A histidine on a helix, flanked by aliphatic side chains and lying next to a β-strand, marked the site that this nanobody was modelled to bind. The target was a TusA family sulfurtransferase from Sulfolobales.

Target sequence: MPQTFTLDLRGKSCDEFMVEISKVLVAMKPGDVLSLTADSDRILCTHQLLKNAPRYLFKGDVVGDHAEITIRRIR

Starting nanobody, numbered sequentially along the chain: EVQLLESGGGEVQPGGSLRLSCAASGFSFRYYAMSWYRQAPGKQREWVSVIYLLGDTNYAESVKGRFTISRDNAKNTLYLQMSSLRAEDTAVYYCAKNEFNNPDYPPDYWGQGTLVTVKP

The predicted pose of the binder on its target:
Amino acid sequence: MPQTFTLDLRGKSCDEFMVEISKVLVAMKPGDVLSLTADSDRILCTHQLLKNAPRYLFKGDVVGDHAEITIRRIR
Amino acid sequence: EVQLLESGGGEVQPGGSLRLSCAASGFSFRYYAMSWYRQAPGKQREWVSVIYLLGDTNYAESVKGRFTISRDNAKNTLYLQMSSLRAEDTAVYYCAKNEFNNPDYPPDYWGQGTLVTVKP
């Protein structure tokens, strides 16, 4: 059964953000989702982390003054 | 509402050059990967190129070395510089906003297209 992990990482630096999401990503199984709230520029950090990691699919949406980022493990 | 408006199409001789532009509005342009697609008469729409958030790019093999995708985040504008144009490049060219970071997944928004005709 797929799990959804949820984090609020607003106020984190890019380095802190990448460390926190990496802890969750390594625990995810195929079908699992990480749903997170972050400062909008963290969408760029997410791309940096995942651009060479085809097992993960992400989308980032700017919502008001923050971003909602969804990462799914697909394989 | 997301709006994508292509321009710069036209007729050109073989070996010629054109620069396409796509004016974007209704979303935070800098945070999304952007793509060009094209559709020749009677053919399926095909992917041409993508540019990601950090300026990293990829191209369809058929256009590598001839086309250059770029973006100007300050102007919310996507570009396609086309060089060494051939008859098979004749198509309607579409600007597209990617939903996901993976180009295997379809874009969620499309422009109306701009026609490029390469004359014999």

Every structure and outcome here was computed, and none was measured at the bench.

In the starting design, CDR2 gathered around that histidine, the target's His47. CDR1 reached from the target's helix to Val62 on its strand, and CDR3 lay along its Leu57, Phe58 and Lys59. Each mutant was built on, and compared with, the best design so far, called the template.

After Y31K, the binder was predicted to hold the target far more loosely than the template did. Tyr31 in CDR1 had nestled among the target's Ser40, Asp41, Ile43, Leu44 and Val62, hydrogen bonding to Asp41. Lysine might seem a natural partner for that aspartate, but the mutant could not be placed reliably, suggesting that charge was no substitute for the ring.

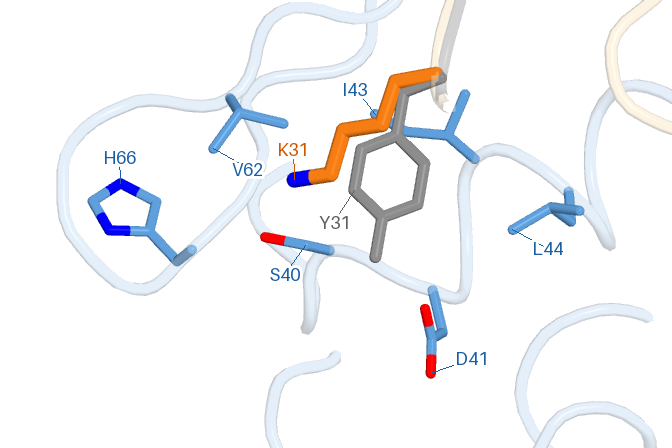
Y31K laid onto the template's pose, with the old side chain gray, the new one orange, and target residues including Asp41, Ile43, Leu44 and Val62 blue. Throughout, dashed lines are the polar contacts of just the one model drawn; some don't hold up in repeat predictions, and the text doesn't count them.

With L54Y, the modelled binder held the target much less firmly. Leu54 in CDR2 had rested against the target's Leu44, His47 and Gln48. No dependable binding arrangement emerged with tyrosine, perhaps because its large, rigid ring could not fit so near the helix.

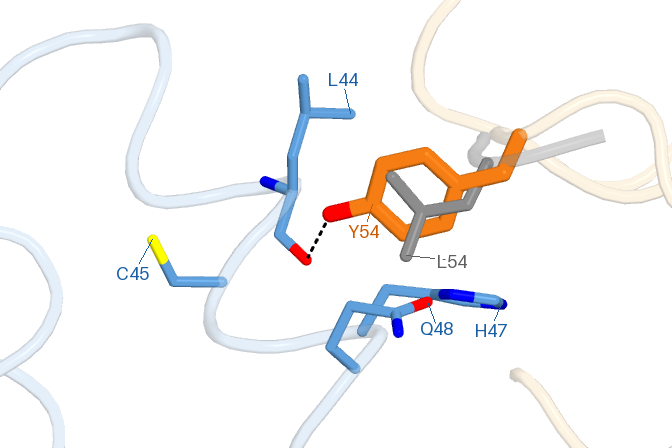
L54Y beside the target's Leu44, Cys45, His47 and Gln48.

The computed consequence of Y31S for complex formation was a large loss. Serine kept a hydroxyl but lacked the reach to bridge the target's helix and Val62, and the binder's position became uncertain. Together with the lysine result, this pointed to the value of Tyr31's broad aromatic surface.

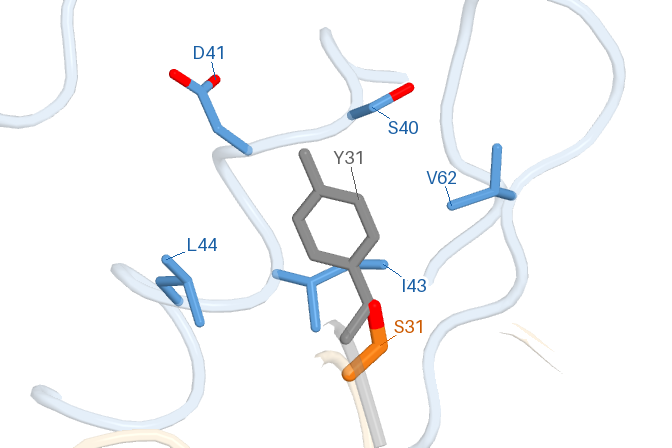
Y31S among the target's Ser40, Asp41, Ile43, Leu44 and Val62.

The mutant carrying E99L and N102D was predicted to bind less strongly than the template. In CDR3, Leu99 still lay against the target's Lys59 but could not form the salt bridge that Glu99 had made. Binder position 102 only grazed the target's Leu57, before and after. The lost charge pair was a plausible cause, though the mutations were not tested separately.

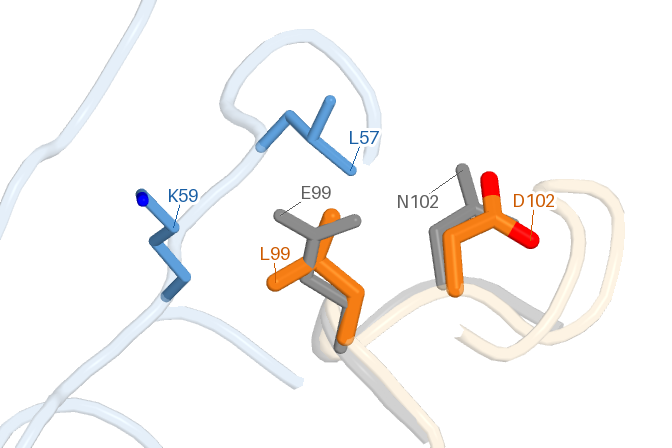
E99L and N102D near the target's Leu57 and Lys59.

For F100P, the prediction read as a large loss in affinity. The binder's Phe100 had covered the target's Leu57 and Lys59, and with proline no convincing complex was found. Proline both removed the aromatic ring and restricted the backbone, either of which could have unsettled CDR3.

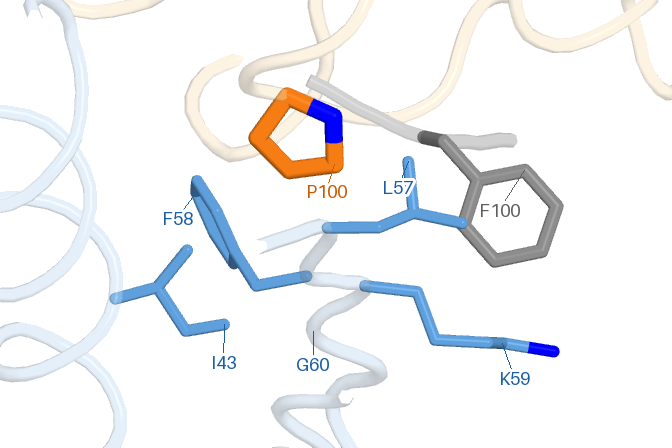
F100P laid onto the template's pose, near the target's Leu57, Phe58 and Lys59.

After S28N, the binder was expected to hold on more loosely than the template. Both serine and asparagine at this CDR1 position touched the target's Val62, so the contacts did not explain the decline.

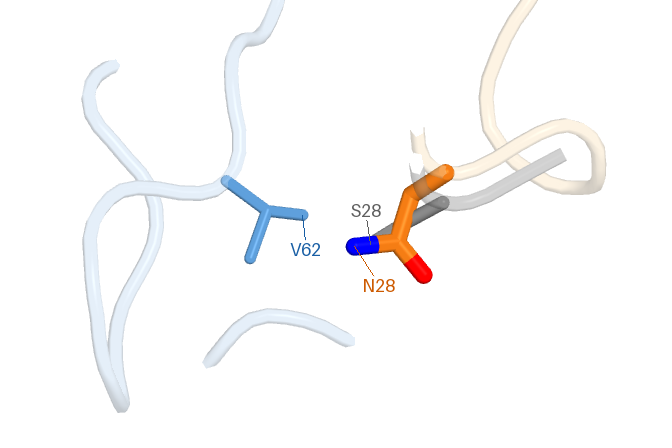
S28N beside the target's Val62.

With F100W, the binder held the target more firmly in the prediction. Tryptophan kept phenylalanine's contacts with the target's Leu57 and Lys59 and extended to Phe58 and Thr70. Its larger ring system probably covered more of the sheet, where even a lysine offers a hydrocarbon stem to lean on. This mutant became the template.

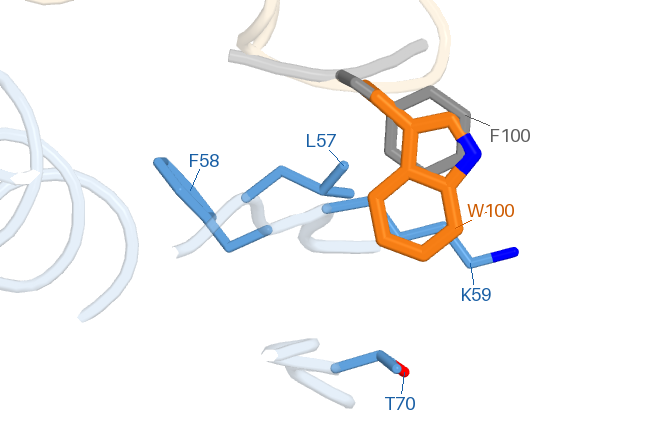
F100W with the target's Leu57, Phe58, Lys59 and Thr70.

The modelled consequence of R30N with W100Y was a loss in binding. Tyr100 reached only the target's Leu57 and Lys59, as phenylalanine had. In CDR1, Arg30 had merely brushed the target's Asp41 and Leu44 in this template, and Asn30 kept only the faint Leu44 contact. The smaller ring seemed the likelier cause, but R30N may have contributed.

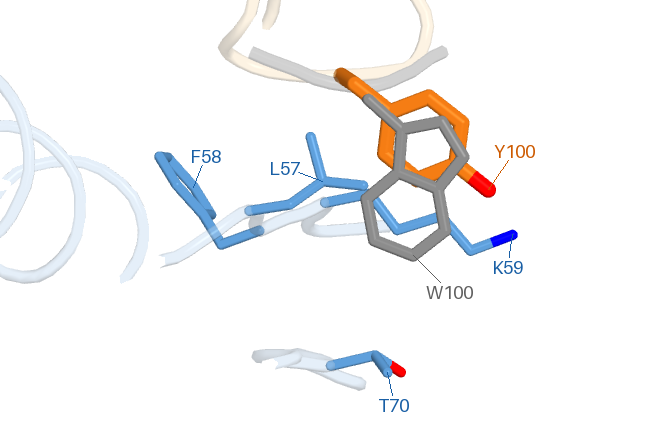
W100Y with the target's Leu57, Phe58, Lys59 and Thr70.

The mutant combining N58K and N98L was computed to bind more strongly than the template. Neither binder position, 58 in CDR2 or 98 in CDR3, touched the target consistently before or after. Elsewhere, the binder's Leu53 gained contact with the target's Phe58, and its Asn102 with the target's Leu57. Meanwhile its Ser28 left the target's Val62, and its Asn101 lost a backbone-to-backbone hydrogen bond with the target's Phe58. One or both mutations may have changed how the loops sat, and both were carried forward.

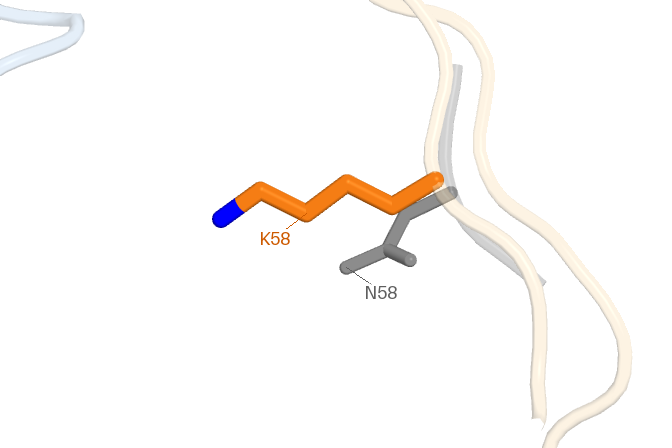
N58K, with no target residue near enough to be drawn.

For D104E, the prediction suggested no real difference in affinity. Neither acid at this CDR3 position made lasting contact with the target, so the extra methylene presumably mattered little. The template kept Asp104.

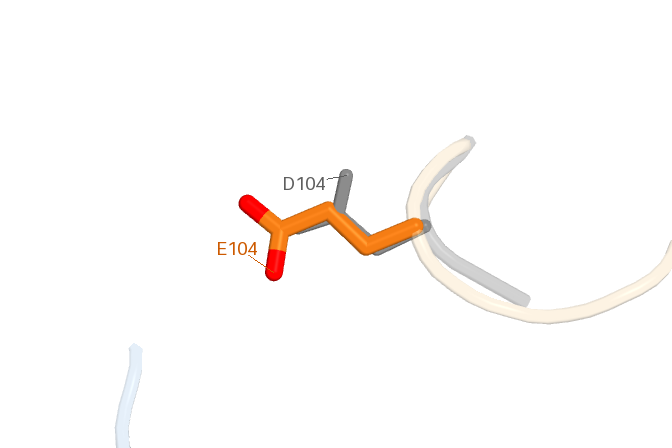
D104E, with no target residue close enough to show.

After L98N and W100F, the binder was predicted to hold on far more loosely than the template. Trp100 had by now also reached the target's Arg72, and phenylalanine gave up that contact along with Phe58 and Thr70. Binder position 98 still made no steady contact, yet the shifts that had accompanied N58K and N98L were reversed. Because the binder's Lys58 remained, that lysine alone evidently could not sustain the template's advantage.

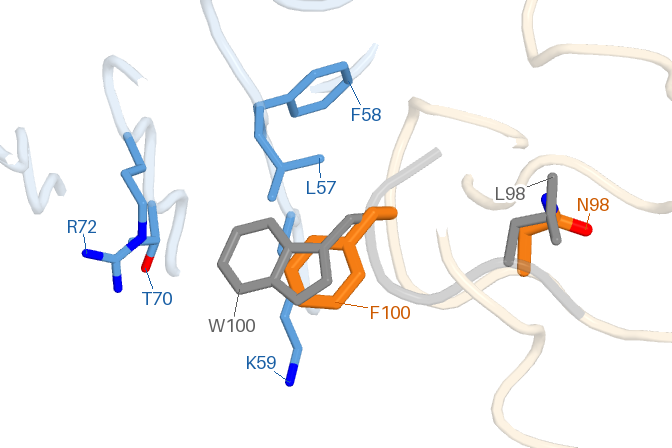
W100F and L98N, with the target's Leu57, Phe58, Lys59, Thr70 and Arg72.

With Y31G and W100S, the modelled binder held the target much less firmly. Tyr31 had faced the target's helix and Val62, while Trp100 had spread across its sheet. With both rings gone, the binder had no reliable placement, in keeping with the earlier losses at each position.

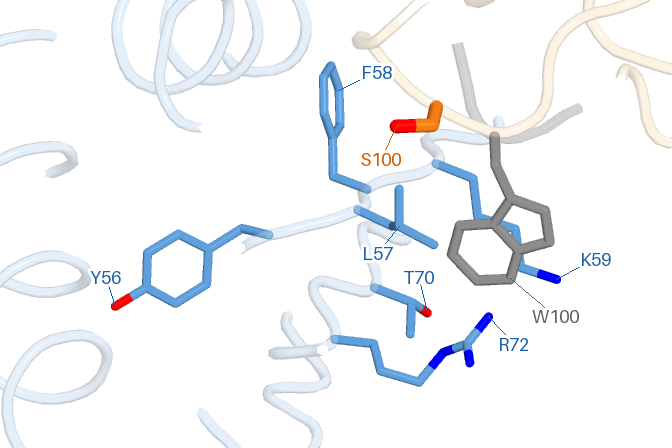
W100S near target residues including Leu57, Lys59, Thr70 and Arg72.

The computed effect of Y52S with Y105F on complex formation was a large loss. In CDR2, Tyr52 had pressed against the target's His47, which serine scarcely reached. In CDR3, Phe105 kept tyrosine's contact with the target's Leu57 but lost Ile74. The binder's Leu53 also parted from the target's Ile43 and Phe58, and its Asp56 lost a hydrogen bond to His47. Looser CDR2 packing was a reasonable explanation, although neither mutation was isolated.

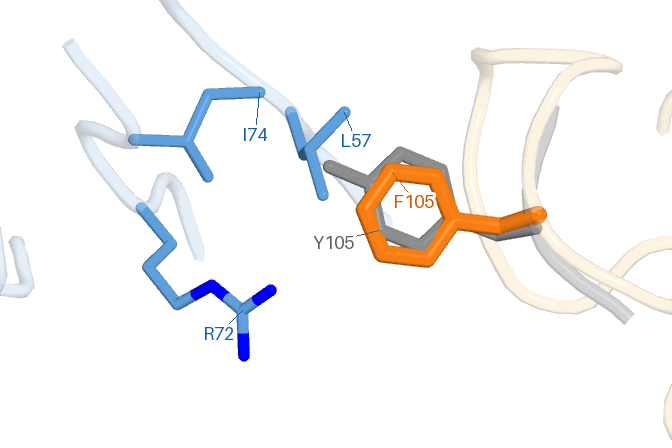
Y105F near the target's Leu57, Arg72 and Ile74.

The mutant with W100F and N101S was expected to bind far less strongly than the template. Ser101 preserved asparagine's contacts with the target's Phe58 and restored the backbone-to-backbone hydrogen bond, while the binder's Arg30 regained a salt bridge to the target's Asp41. Phe100, however, again covered only the target's Leu57 and Lys59, and the binder's Leu53 and Asn102 lost their strand contacts. The added polar bonds apparently did not make up for the lost packing.

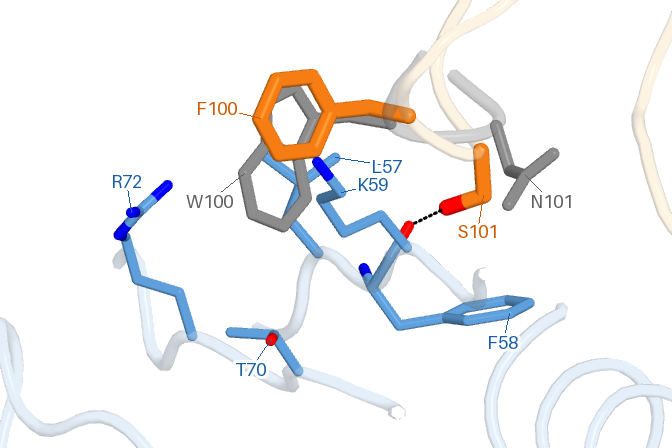
W100F and N101S with the target's Leu57, Phe58, Lys59, Thr70 and Arg72.

For L54S with N101D, the prediction read as a gain in affinity. Ser54 traded leucine's packing along the helix for a hydrogen bond to the target's His47. Asp101 also hydrogen bonded to His47, while pairing backbone to backbone with the target's Phe58. A histidine ring has two nitrogens, so partners from two loops could suit it well, though neither mutation could be credited alone.

Nearby, the binder's Asp56 gained a salt bridge to the target's Lys51. CDR1 shifted too: Ser28 returned to the target's Val62, Tyr31 left the target's Leu44, and Tyr32 exchanged hydrogen bonds with the target's Gly60 and Asp61 for a bond to the Val62 backbone. Both mutations joined the template.

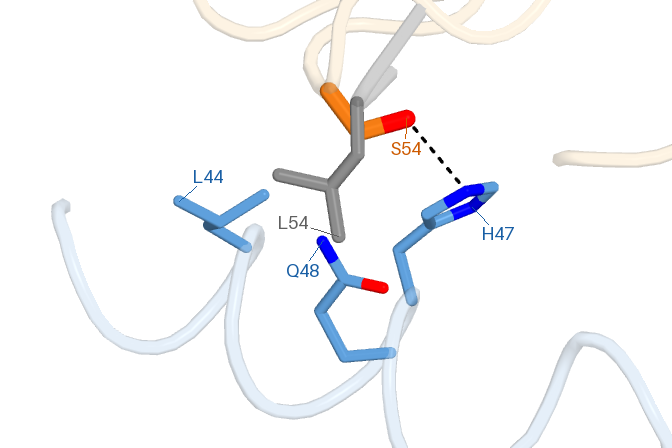
L54S beside the target's Leu44, His47 and Gln48.

After D101F, the binder was predicted to hold the target far more loosely than the template did. Phe101 kept the backbone hydrogen bond to the target's Phe58 and lay against Ile43, Phe58 and Lys59. Yet the target's His47 lost its hydrogen bonds to both binder positions, 101 and 54. Extra nonpolar contact was probably a poor exchange for the histidine's polar partners.

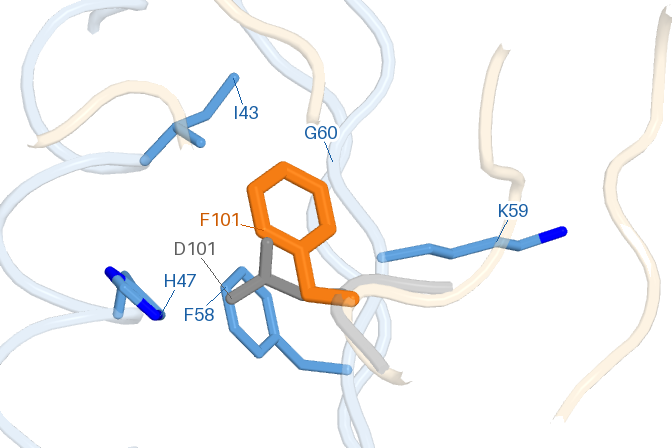
D101F among the target's Ile43, His47, Phe58, Lys59 and Gly60.

The best design overall carried L54S, N58K, N98L, F100W and N101D. It was predicted to bind far better than the starting nanobody, with a confidently modelled interface.

Final sequence: EVQLLESGGGEVQPGGSLRLSCAASGFSFRYYAMSWYRQAPGKQREWVSVIYLSGDTKYAESVKGRFTISRDNAKNTLYLQMSSLRAEDTAVYYCAKLEWDNPDYPPDYWGQGTLVTVKP

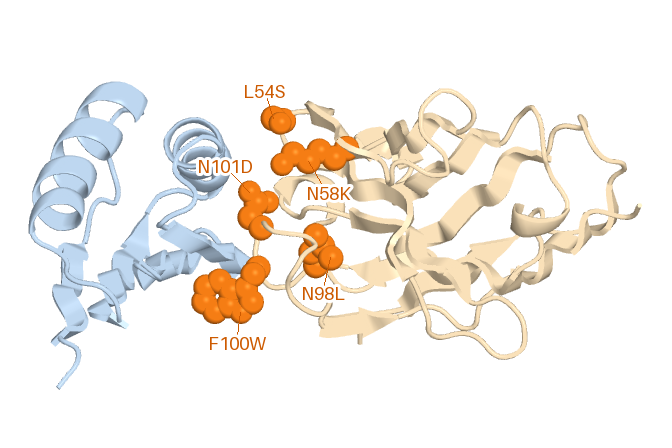
The whole final complex, with the target pale blue, the binder pale orange, and side chains that differ from the start as orange spheres.

Taken together, the predictions favored aromatic anchors on either side of a polar centre. The binder's Tyr31 bridged the target's helix and Val62, and its Trp100 covered the sheet around Leu57, Lys59 and Thr70 more fully than smaller rings did. Between them, the target's His47 was best served by small hydrogen-bonding side chains, the binder's Ser54 and Asp101 as a pair, with Tyr52 and Leu53 packed alongside. In the favored design, the binder's Arg30, Asp56 and Glu99 met opposite charges on the target's Asp41, Lys51 and Lys59, respectively. It also kept Ser28 and Tyr105 and carried Lys58 with Leu98, a pair that seemed to help indirectly. The predictions disfavored removing or shrinking the anchors, putting a bulky ring at binder position 54 or 101, and combinations that gave up Tyr52 or the charge of Glu99.